An isoleucine in a surface loop, set among acidic and aromatic neighbors, marked the binding site on the target, a PadR family transcriptional regulator from Bacillus manliponensis. The binder was a nanobody (VHH). All structures here were modeled, so every effect on binding was a prediction rather than a measurement.

Target sequence: MRINQNQKQFQLEVVGYQYPYAEDKYDRNWLRVKVHVVEGEKKYETVDPFLLAEDISHMIEWFQVLPNPTYTELDFIEPNLCFAYVGEKGGLFEIDIQLTLEITPPWATNDTHVMKFFITEIEREEIVRSLHRQGEKFPERTE

Starting nanobody sequence: QVQLQESGGGLVQAGGSLRLSCAASGNSSLIYAMGWYRQAPGKEREFVAAISRSGRTYYADSVKGRFTISRDNAKNTVYLQMNSLKPEDTAVYYCASGPPEYWGQGTQVTVSS

The two are predicted to dock like this:
Amino acid sequence: MRINQNQKQFQLEVVGYQYPYAEDKYDRNWLRVKVHVVEGEKKYETVDPFLLAEDISHMIEWFQVLPNPTYTELDFIEPNLCFAYVGEKGGLFEIDIQLTLEITPPWATNDTHVMKFFITEIEREEIVRSLHRQGEKFPERTE
Amino acid sequence: QVQLQESGGGLVQAGGSLRLSCAASGNSSLIYAMGWYRQAPGKEREFVAAISRSGRTYYADSVKGRFTISRDNAKNTVYLQMNSLKPEDTAVYYCASGPPEYWGQGTQVTVSS
């Protein structure tokens, strides 16, 4: 998924499974997740295993139902990433993306770095489509 | 700076139910996600269930539909409701919290056939 506004960009891409040969179903579903962050001239990129394959479905569902999410914050078992819906402003969806731990940019001044975006309905739909493509490429592995 | 104490283990017949509790004490700001792992004799420790700070639940396939994880943030306590228990569920059950990673001492669950 990708959000690009003014001098800010957030990109999240699944690039593989962290443990492709793990026998344990929990371990075999950890994803290698690339995060790319741009703020002005500053860029930071990481690949870290902080999402499960089923979390892609949770992200799809959460973005799909904006502006009426079942819960305003979408978190995951690992605290690296959290999405927060702040509200609707001028027909735009105000989203906070919270970054911690390994995916925190080195220029962050707090333990939790927040990137604020105002996304259109079209941008929300593109996020959902991008997440669907990633979920099809790296599906939940049950057996 | 976080201590986890499991309770609720014991002996139960197959098809029965148990409810495990895990009380966290110490610095509550260090308590994020909480979960349960288990280890049977001669086997590796395996994931059972986890719950995020906001209440999002995750389950191993072997327990889905039978076990329910929940939490009470006011008490800093996580629960594992275990229904339709099988002899294969016999293990020491460990509470875990993280990050940073904290572990309890474990509680024995024995399911007789």
């Amino acid at each position: 998924m990708r959000i690009n506004q003014n001098q800010k960009q957030f990109q999240l891409e699944v690039v593989g499974y962290q443990y492709p040969y793990a026998e344990d179903k929990y371990d075999r579903n950890w994803l290698r997740v690339k995060v790319h962050v741009v703020e002005g001239e500053k860029k930071y990129e990481t690949v870290d295993p902080f999402l499960l394959a089923e979390d892609i479905s949770h992200m799809i569902e959460w973005f799909q139902v904006l502006p009426n999410p079942t819960y305003t914050e979408l978190d995951f078992i690992e605290p690296n990433l959290c999405f927060a819906y702040v509200g609707e402003k001028g027909g735009l969806f105000e989203i906070d993306i919270q970054l911690t731990l390994e995916i925190t940019p080195p220029w962050a001044t707090n333990d939790t770095h927040v990137m604020k975006f105002f996304i259109t309905e079209i941008e929300r739909e593109e996020i959902v489509r991008s997440l669907h493509r990633q979920g099809e490429k790296f599906p939940e592995r049950t057996e | 700076q976080v201590q986890l104490q499991e309770s609720g283990g014991g002996l139960v017949q197959a098809g029965g139910s148990l409810r495990l509790s895990c009380a966290a004490s110490g610095n509550s700001s260090l308590i994020y996600a909480m979960g349960w792992y288990r280890q049977a004799p001669g086997k590796e420790r395996e994931f059972v269930a986890a719950i995020s700070r906001s209440g999002r639940t995750y389950y191993a396939d072997s327990v889905k539909g039978r076990f329910t994880i929940s939490r009470d943030n006011a008490k800093n306590t996580v629960y594992l409701q275990m229904n339709s228990l099988k002899p294969e569920d016999t293990a020491v059950y460990y509470c875990a919290s993280g990050p940073p990673e904290y572990w309890g001492q474990g509680t024995q669950v024995t399911v007789s056939s």

Numbering ran sequentially along each chain, without an antibody scheme. Each round applied mutations to the baseline, the best nanobody up to that point.

Round 1 tried A50S in CDR2, where the alanine rested against target I77. In the A50S variant, the predicted association with the target was far weaker than in the baseline. No reliable pose emerged, so contacts could not explain the loss, though a hydroxyl may have been unwelcome beside the nonpolar isoleucine. The starting design remained the baseline.

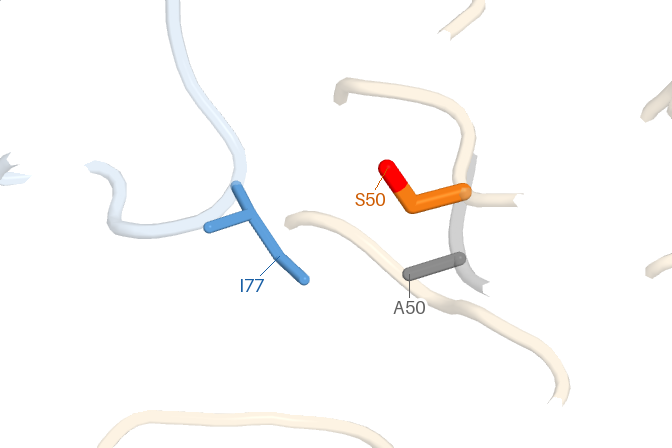
A50S beside target I77, with the old side chain in gray, the new one in orange and the target in blue. Dashes in these pictures mark polar contacts in a single prediction; the description keeps to bonds found in a majority of the models.

Round 2 introduced Y32W/R56L. In CDR1, Y32 lay against target P79, while R56 in CDR2 hydrogen-bonded to target H58, Y71 and the D75 backbone. Predicted affinity increased, and the pair entered the baseline. W32 kept target P79, reached D75 and E78, and hydrogen-bonded to the backbone of F76 and I77. L56 gave up the arginine's hydrogen bonds and nestled against target H58 and L74, and binder R53 gained a salt bridge to target D75. Broader packing probably helped, but neither mutation could be credited alone.

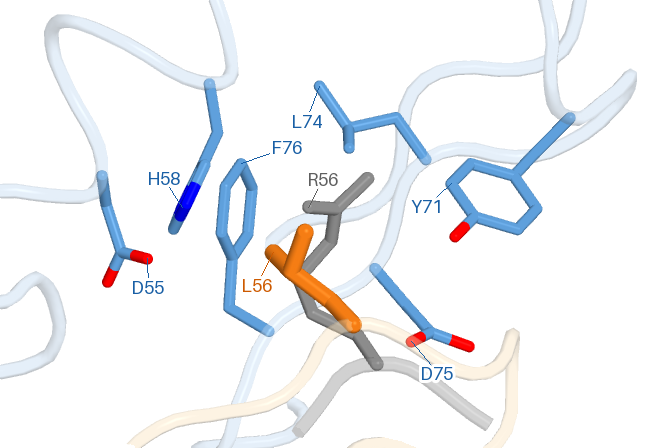
R56L among target H58, Y71, L74 and D75.

Round 3 made A33L in CDR1, at another alanine touching target I77. What A33L did, basically, was reduce predicted binding sharply. The nanobody could not be placed with confidence, perhaps because the space beside target I77 had room for little more than a methyl group. A33 stayed.

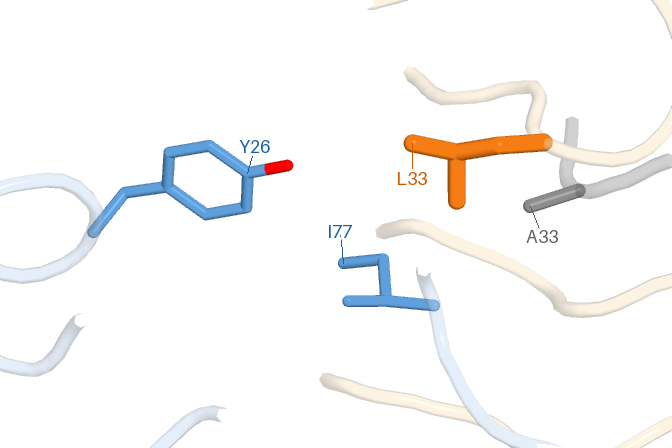
A33L with target Y26 and I77.

Round 4 combined W32I/S54W. W32 lay along the target loop from D75 to P79, and S54 in CDR2 hydrogen-bonded to target D75 through both backbone and side chain. Modeled binding afterward was weaker, and the pair was dropped. W54 added contact with target E73, but I32 touched only target P79, and binder R53 lost its salt bridge. Reduced coverage of the loop may have outweighed the new contact.

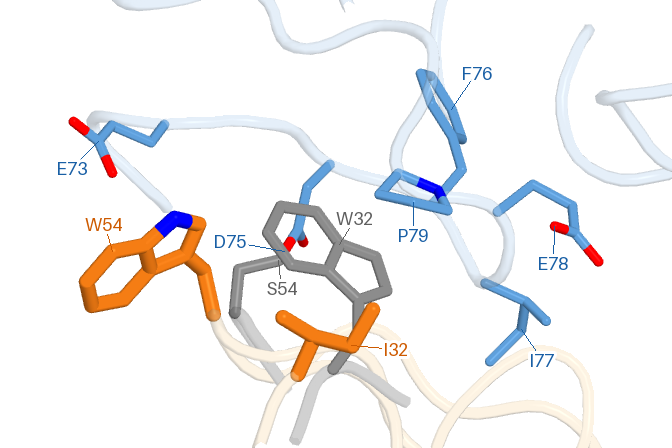
W32I/S54W along target E73, D75, F76, I77, E78 and P79.

Round 5 tested L56E, replacing the leucine that leaned on target H58 and L74. The binder with L56E was expected to bind less avidly than the baseline. Glutamate kept both neighbors and added target Y71, so the contacts alone did not account for the decline. A negative charge plausibly suited this acid-rich surface poorly. Leucine was retained.

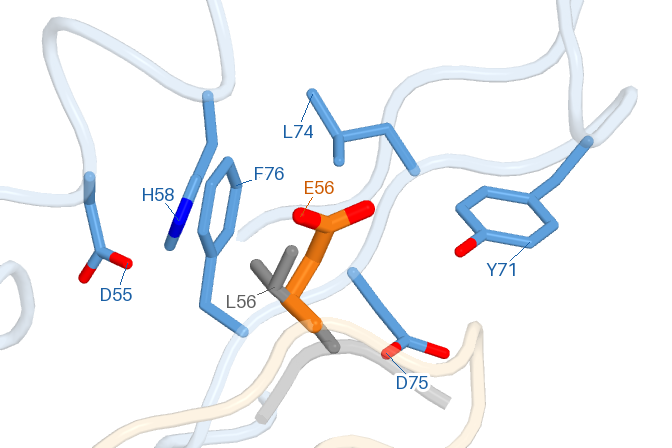
L56E near target D55, H58, Y71, L74 and D75.

Round 6 paired A33T/Y58L. A33 touched target I77, while Y58 in CDR2 spread over target L52, E54, D55, H58 and I77 and hydrogen-bonded to D55. In the predictions, this binder badly underperformed the baseline and was set aside. The pose shifted: T33 hydrogen-bonded to target E78 and the I77 backbone, L58 met only target Y26 and I77, and binder S52 lost its hold on target D75. Crowding at position 33, removal of the ring at 58, or both could have displaced the nanobody.

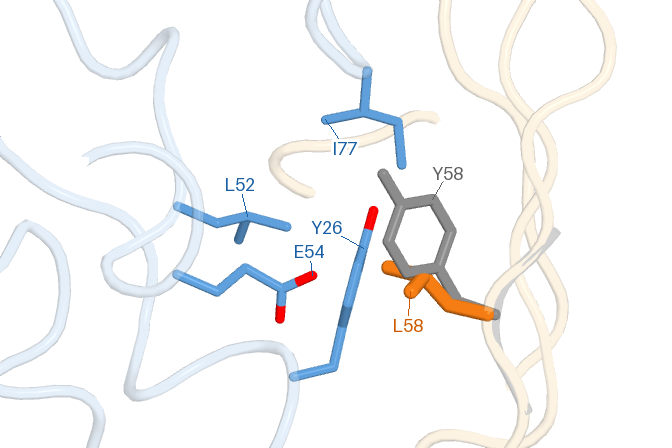
Y58L with target Y26, L52, E54 and I77, the old binder superimposed on the new pose.

Round 7 brought S54W/L56V, changing the serine bonded to target D75 and the leucine against target H58 and L74. In this variant, the computed interaction was weaker than in the baseline, which stood. W54 again reached target E73, but V56 lost target L74, and binder R53 lost its salt bridge. Valine may have been too short, although the tryptophan could also have carried a cost.

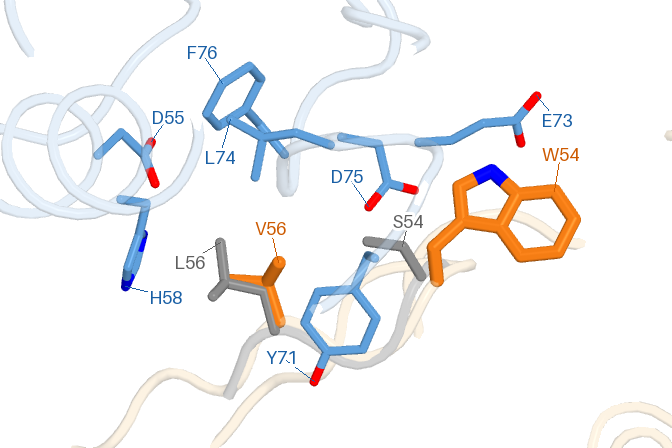
S54W/L56V beside target H58, E73, L74 and D75.

Round 8 made R53H at the CDR2 arginine that formed a salt bridge with target D75. Predicted affinity was roughly maintained. H53 made a backbone hydrogen bond to that aspartate in place of the bridge, suggesting that the charge pair contributed little on balance. The baseline kept R53.

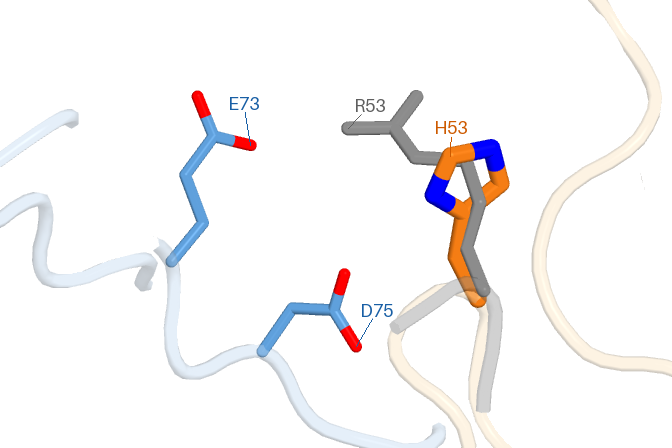
R53H with target E73 and D75.

Round 9 tried A33Y/Y58Q. Both original residues touched target I77, and Y58 also covered the target helix around D55. What the pair did was cut predicted binding severely, and it was discarded. With no trustworthy pose, there were no contacts to interpret. As in round 6, added bulk at binder position 33 and a missing ring at 58 were both plausible causes.

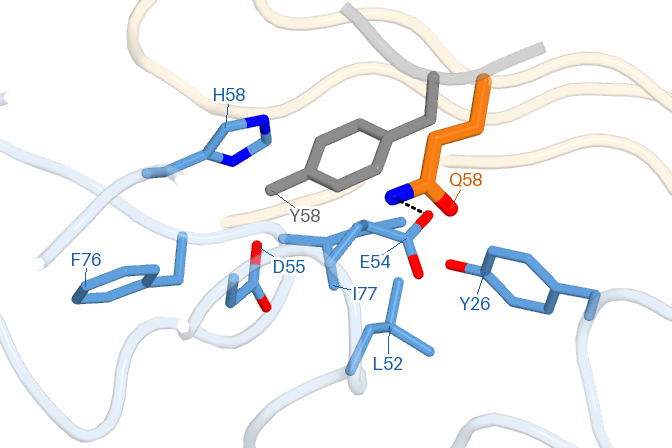
Y58Q among target L52, E54, D55, H58 and I77.

Round 10 introduced L56W/Y58W, at the leucine against target H58 and L74 and the tyrosine spanning target D55 and I77. Predicted binding afterward was stronger, and both mutations were carried forward. W56 kept the leucine's partners, extended to target E61, W62 and Y71, and hydrogen-bonded to the target E73 backbone. W58 preserved the hydrogen bond to target D55 and added target F76. Tryptophan offers a broad face and an NH donor, which likely suited this surface between helix and loop, though the two contributions were not separated.

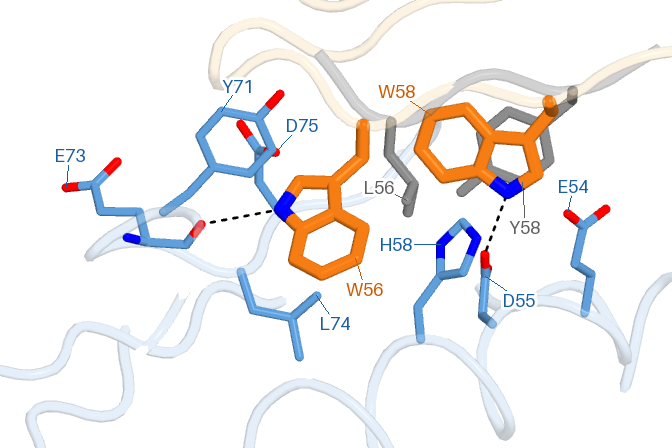
L56W/Y58W against target E54, D55, H58, Y71, E73 and L74.

Round 11 tested W32R/S54K. In this baseline, W32 touched target P79 and hydrogen-bonded to the F76 backbone, while S54 held target D75. The mutant was expected to bind less avidly than the baseline and was not kept. R32 formed salt bridges with target E78 and E102, and K54 formed one with target D75. Charge pairs must pay for shedding water, and these apparently did not make up for the lost ring packing and hydrogen bonds.

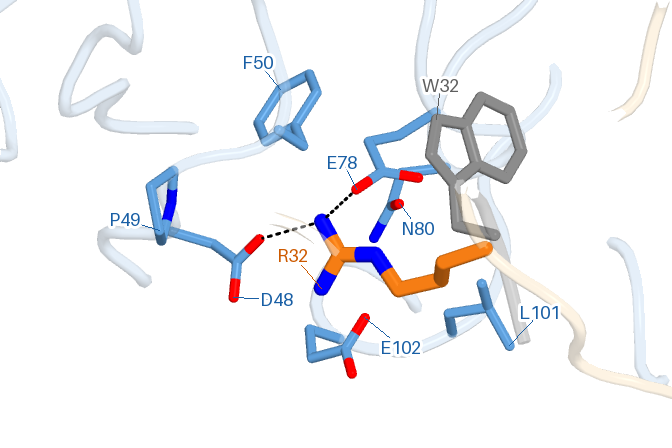
W32R near target E78, L101 and E102, the old binder superimposed on the new pose.

Round 12 combined A33V/S54N, at the alanine on target I77 and the serine on target D75. As modeled, the binder underperformed the baseline by a wide margin, so neither mutation was adopted. V33 still touched target I77, and N54 hydrogen-bonded to target Y71, E73 and D75, leaving little in the contacts to explain so large a loss. Binder A50 did lose target I77, a hint that valine may have wedged the surfaces apart.

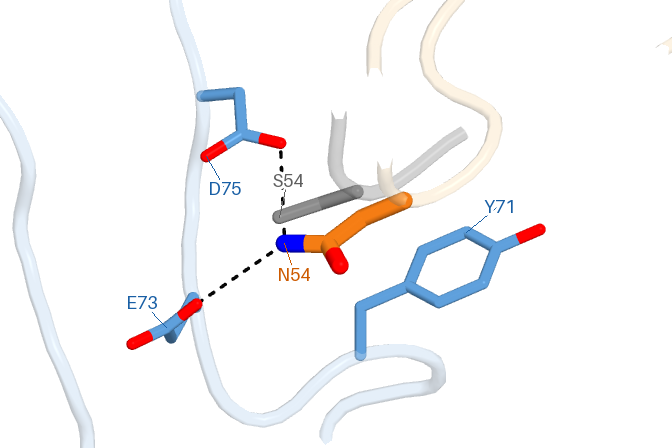
S54N with target Y71, E73 and D75.

Round 13 made W56Q/P99N. W56 covered target H58, E61, W62, Y71 and L74, and P99 in CDR3 sat against target P79. In this variant, the predicted association was weaker than in the baseline, which was retained. Q56 kept only target Y71 and L74, while N99 exchanged the proline contact for a hydrogen bond to target E78. Lost nonpolar packing at either position could have been responsible.

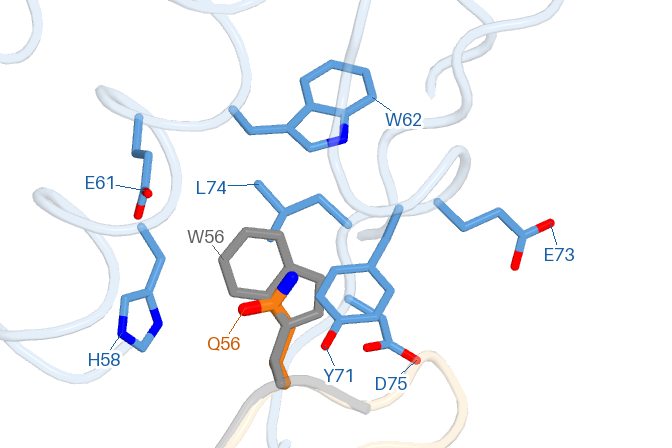
W56Q among target H58, E61, W62, Y71 and L74.

Round 14 tried W32F, at the tryptophan that touched target P79 and bonded to the F76 backbone. Computed affinity increased, and F32 joined the baseline. Phenylalanine kept target P79 without the hydrogen bond, and binder G55 gained a backbone hydrogen bond to target Y71. The tryptophan's bond thus seemed dispensable, and the smaller ring may have let the nanobody settle more comfortably.

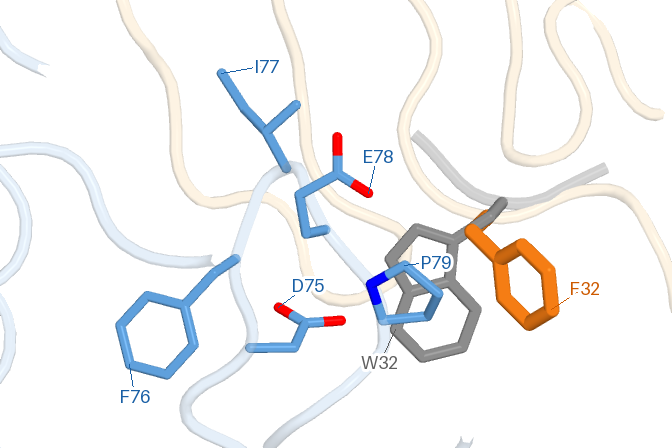
W32F beside target F76, I77, E78 and P79.

Round 15 paired W56Q/T57K in CDR2. W56 bridged the target's helix and loop, whereas T57 only grazed target E54 and H58. The basic effect was to reduce predicted binding, and the baseline was unchanged. Q56 held only target L74, K57 found no lasting partner, and binder S52, S54 and G55 lost contacts. Together with round 13, this pointed to the value of W56, although W56Q was never tested alone.

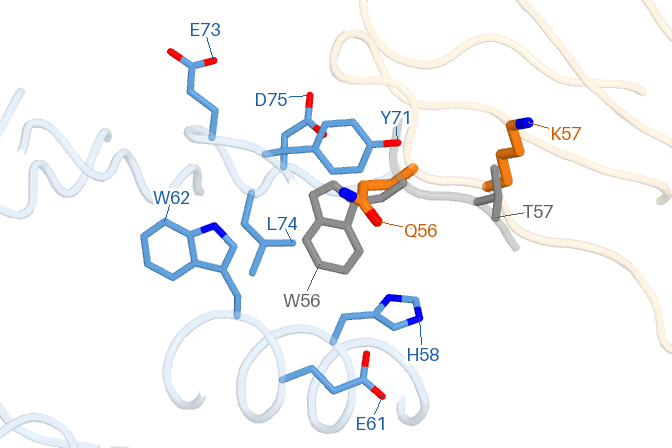
W56Q/T57K with target H58, E61, W62, Y71 and L74.

Round 16 introduced F32Y/S54N. F32 rested on target P79, and S54 touched target E73 while bonding to D75. Predicted binding afterward was much weaker, and the pair was rejected. Y32 kept target P79, N54 hydrogen-bonded to target E73 and D75, and binder G55 lost its bond to target Y71. These modest changes did not explain the size of the drop or reveal which mutation caused it.

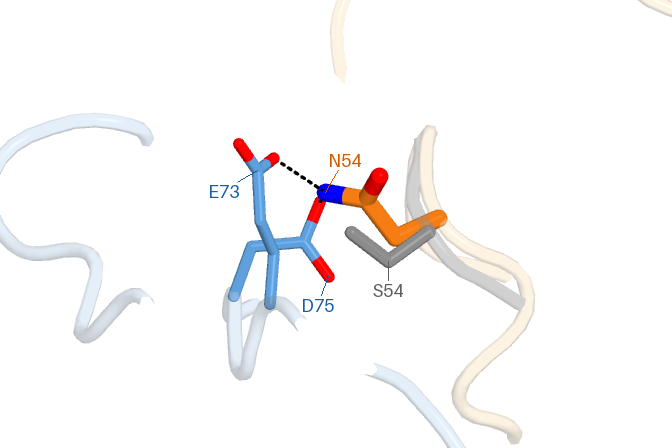
S54N beside target E73 and D75.

The best design overall was the baseline established in round 14. It differed from the start by Y32F/R56W/Y58W, had a confidently modeled interface, and was predicted to bind far better.

Final nanobody sequence: QVQLQESGGGLVQAGGSLRLSCAASGNSSLIFAMGWYRQAPGKEREFVAAISRSGWTWYADSVKGRFTISRDNAKNTVYLQMNSLKPEDTAVYYCASGPPEYWGQGTQVTVSS

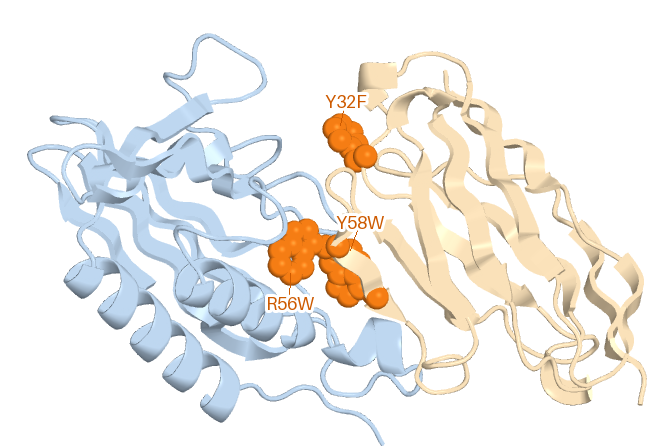
The whole final complex, with the target in pale blue, the binder in pale orange and the Y32F/R56W/Y58W side chains as orange spheres.

For this target, the predictions favored large aromatic side chains in CDR2: tryptophan at binder position 56 to cover target H58, W62, Y71 and L74, and tryptophan at 58 to reach target F76 and I77 while donating a hydrogen bond to D55. At binder position 32, they preferred phenylalanine against target P79. Around target I77, they favored alanine at binder positions 33 and 50, and at target D75, the small hydrogen-bonding binder residues S52 and S54 remained in place. Binder P99 on target P79, framework Y37 and F47 on target Y26, and framework D61 paired with target K25 completed the interface, though none was tested individually.

The clearest things to avoid were leucine at binder position 33, serine at 50 and glutamate at 56, each of which lowered predicted binding on its own. Paired mutations also argued, less directly, against any enlargement of A33, any replacement of S54, and removal of the rings at 32, 56 or 58. Acidic as the site was, the predictions favored well-fitted rings and small side chains around target I77 over additional salt bridges.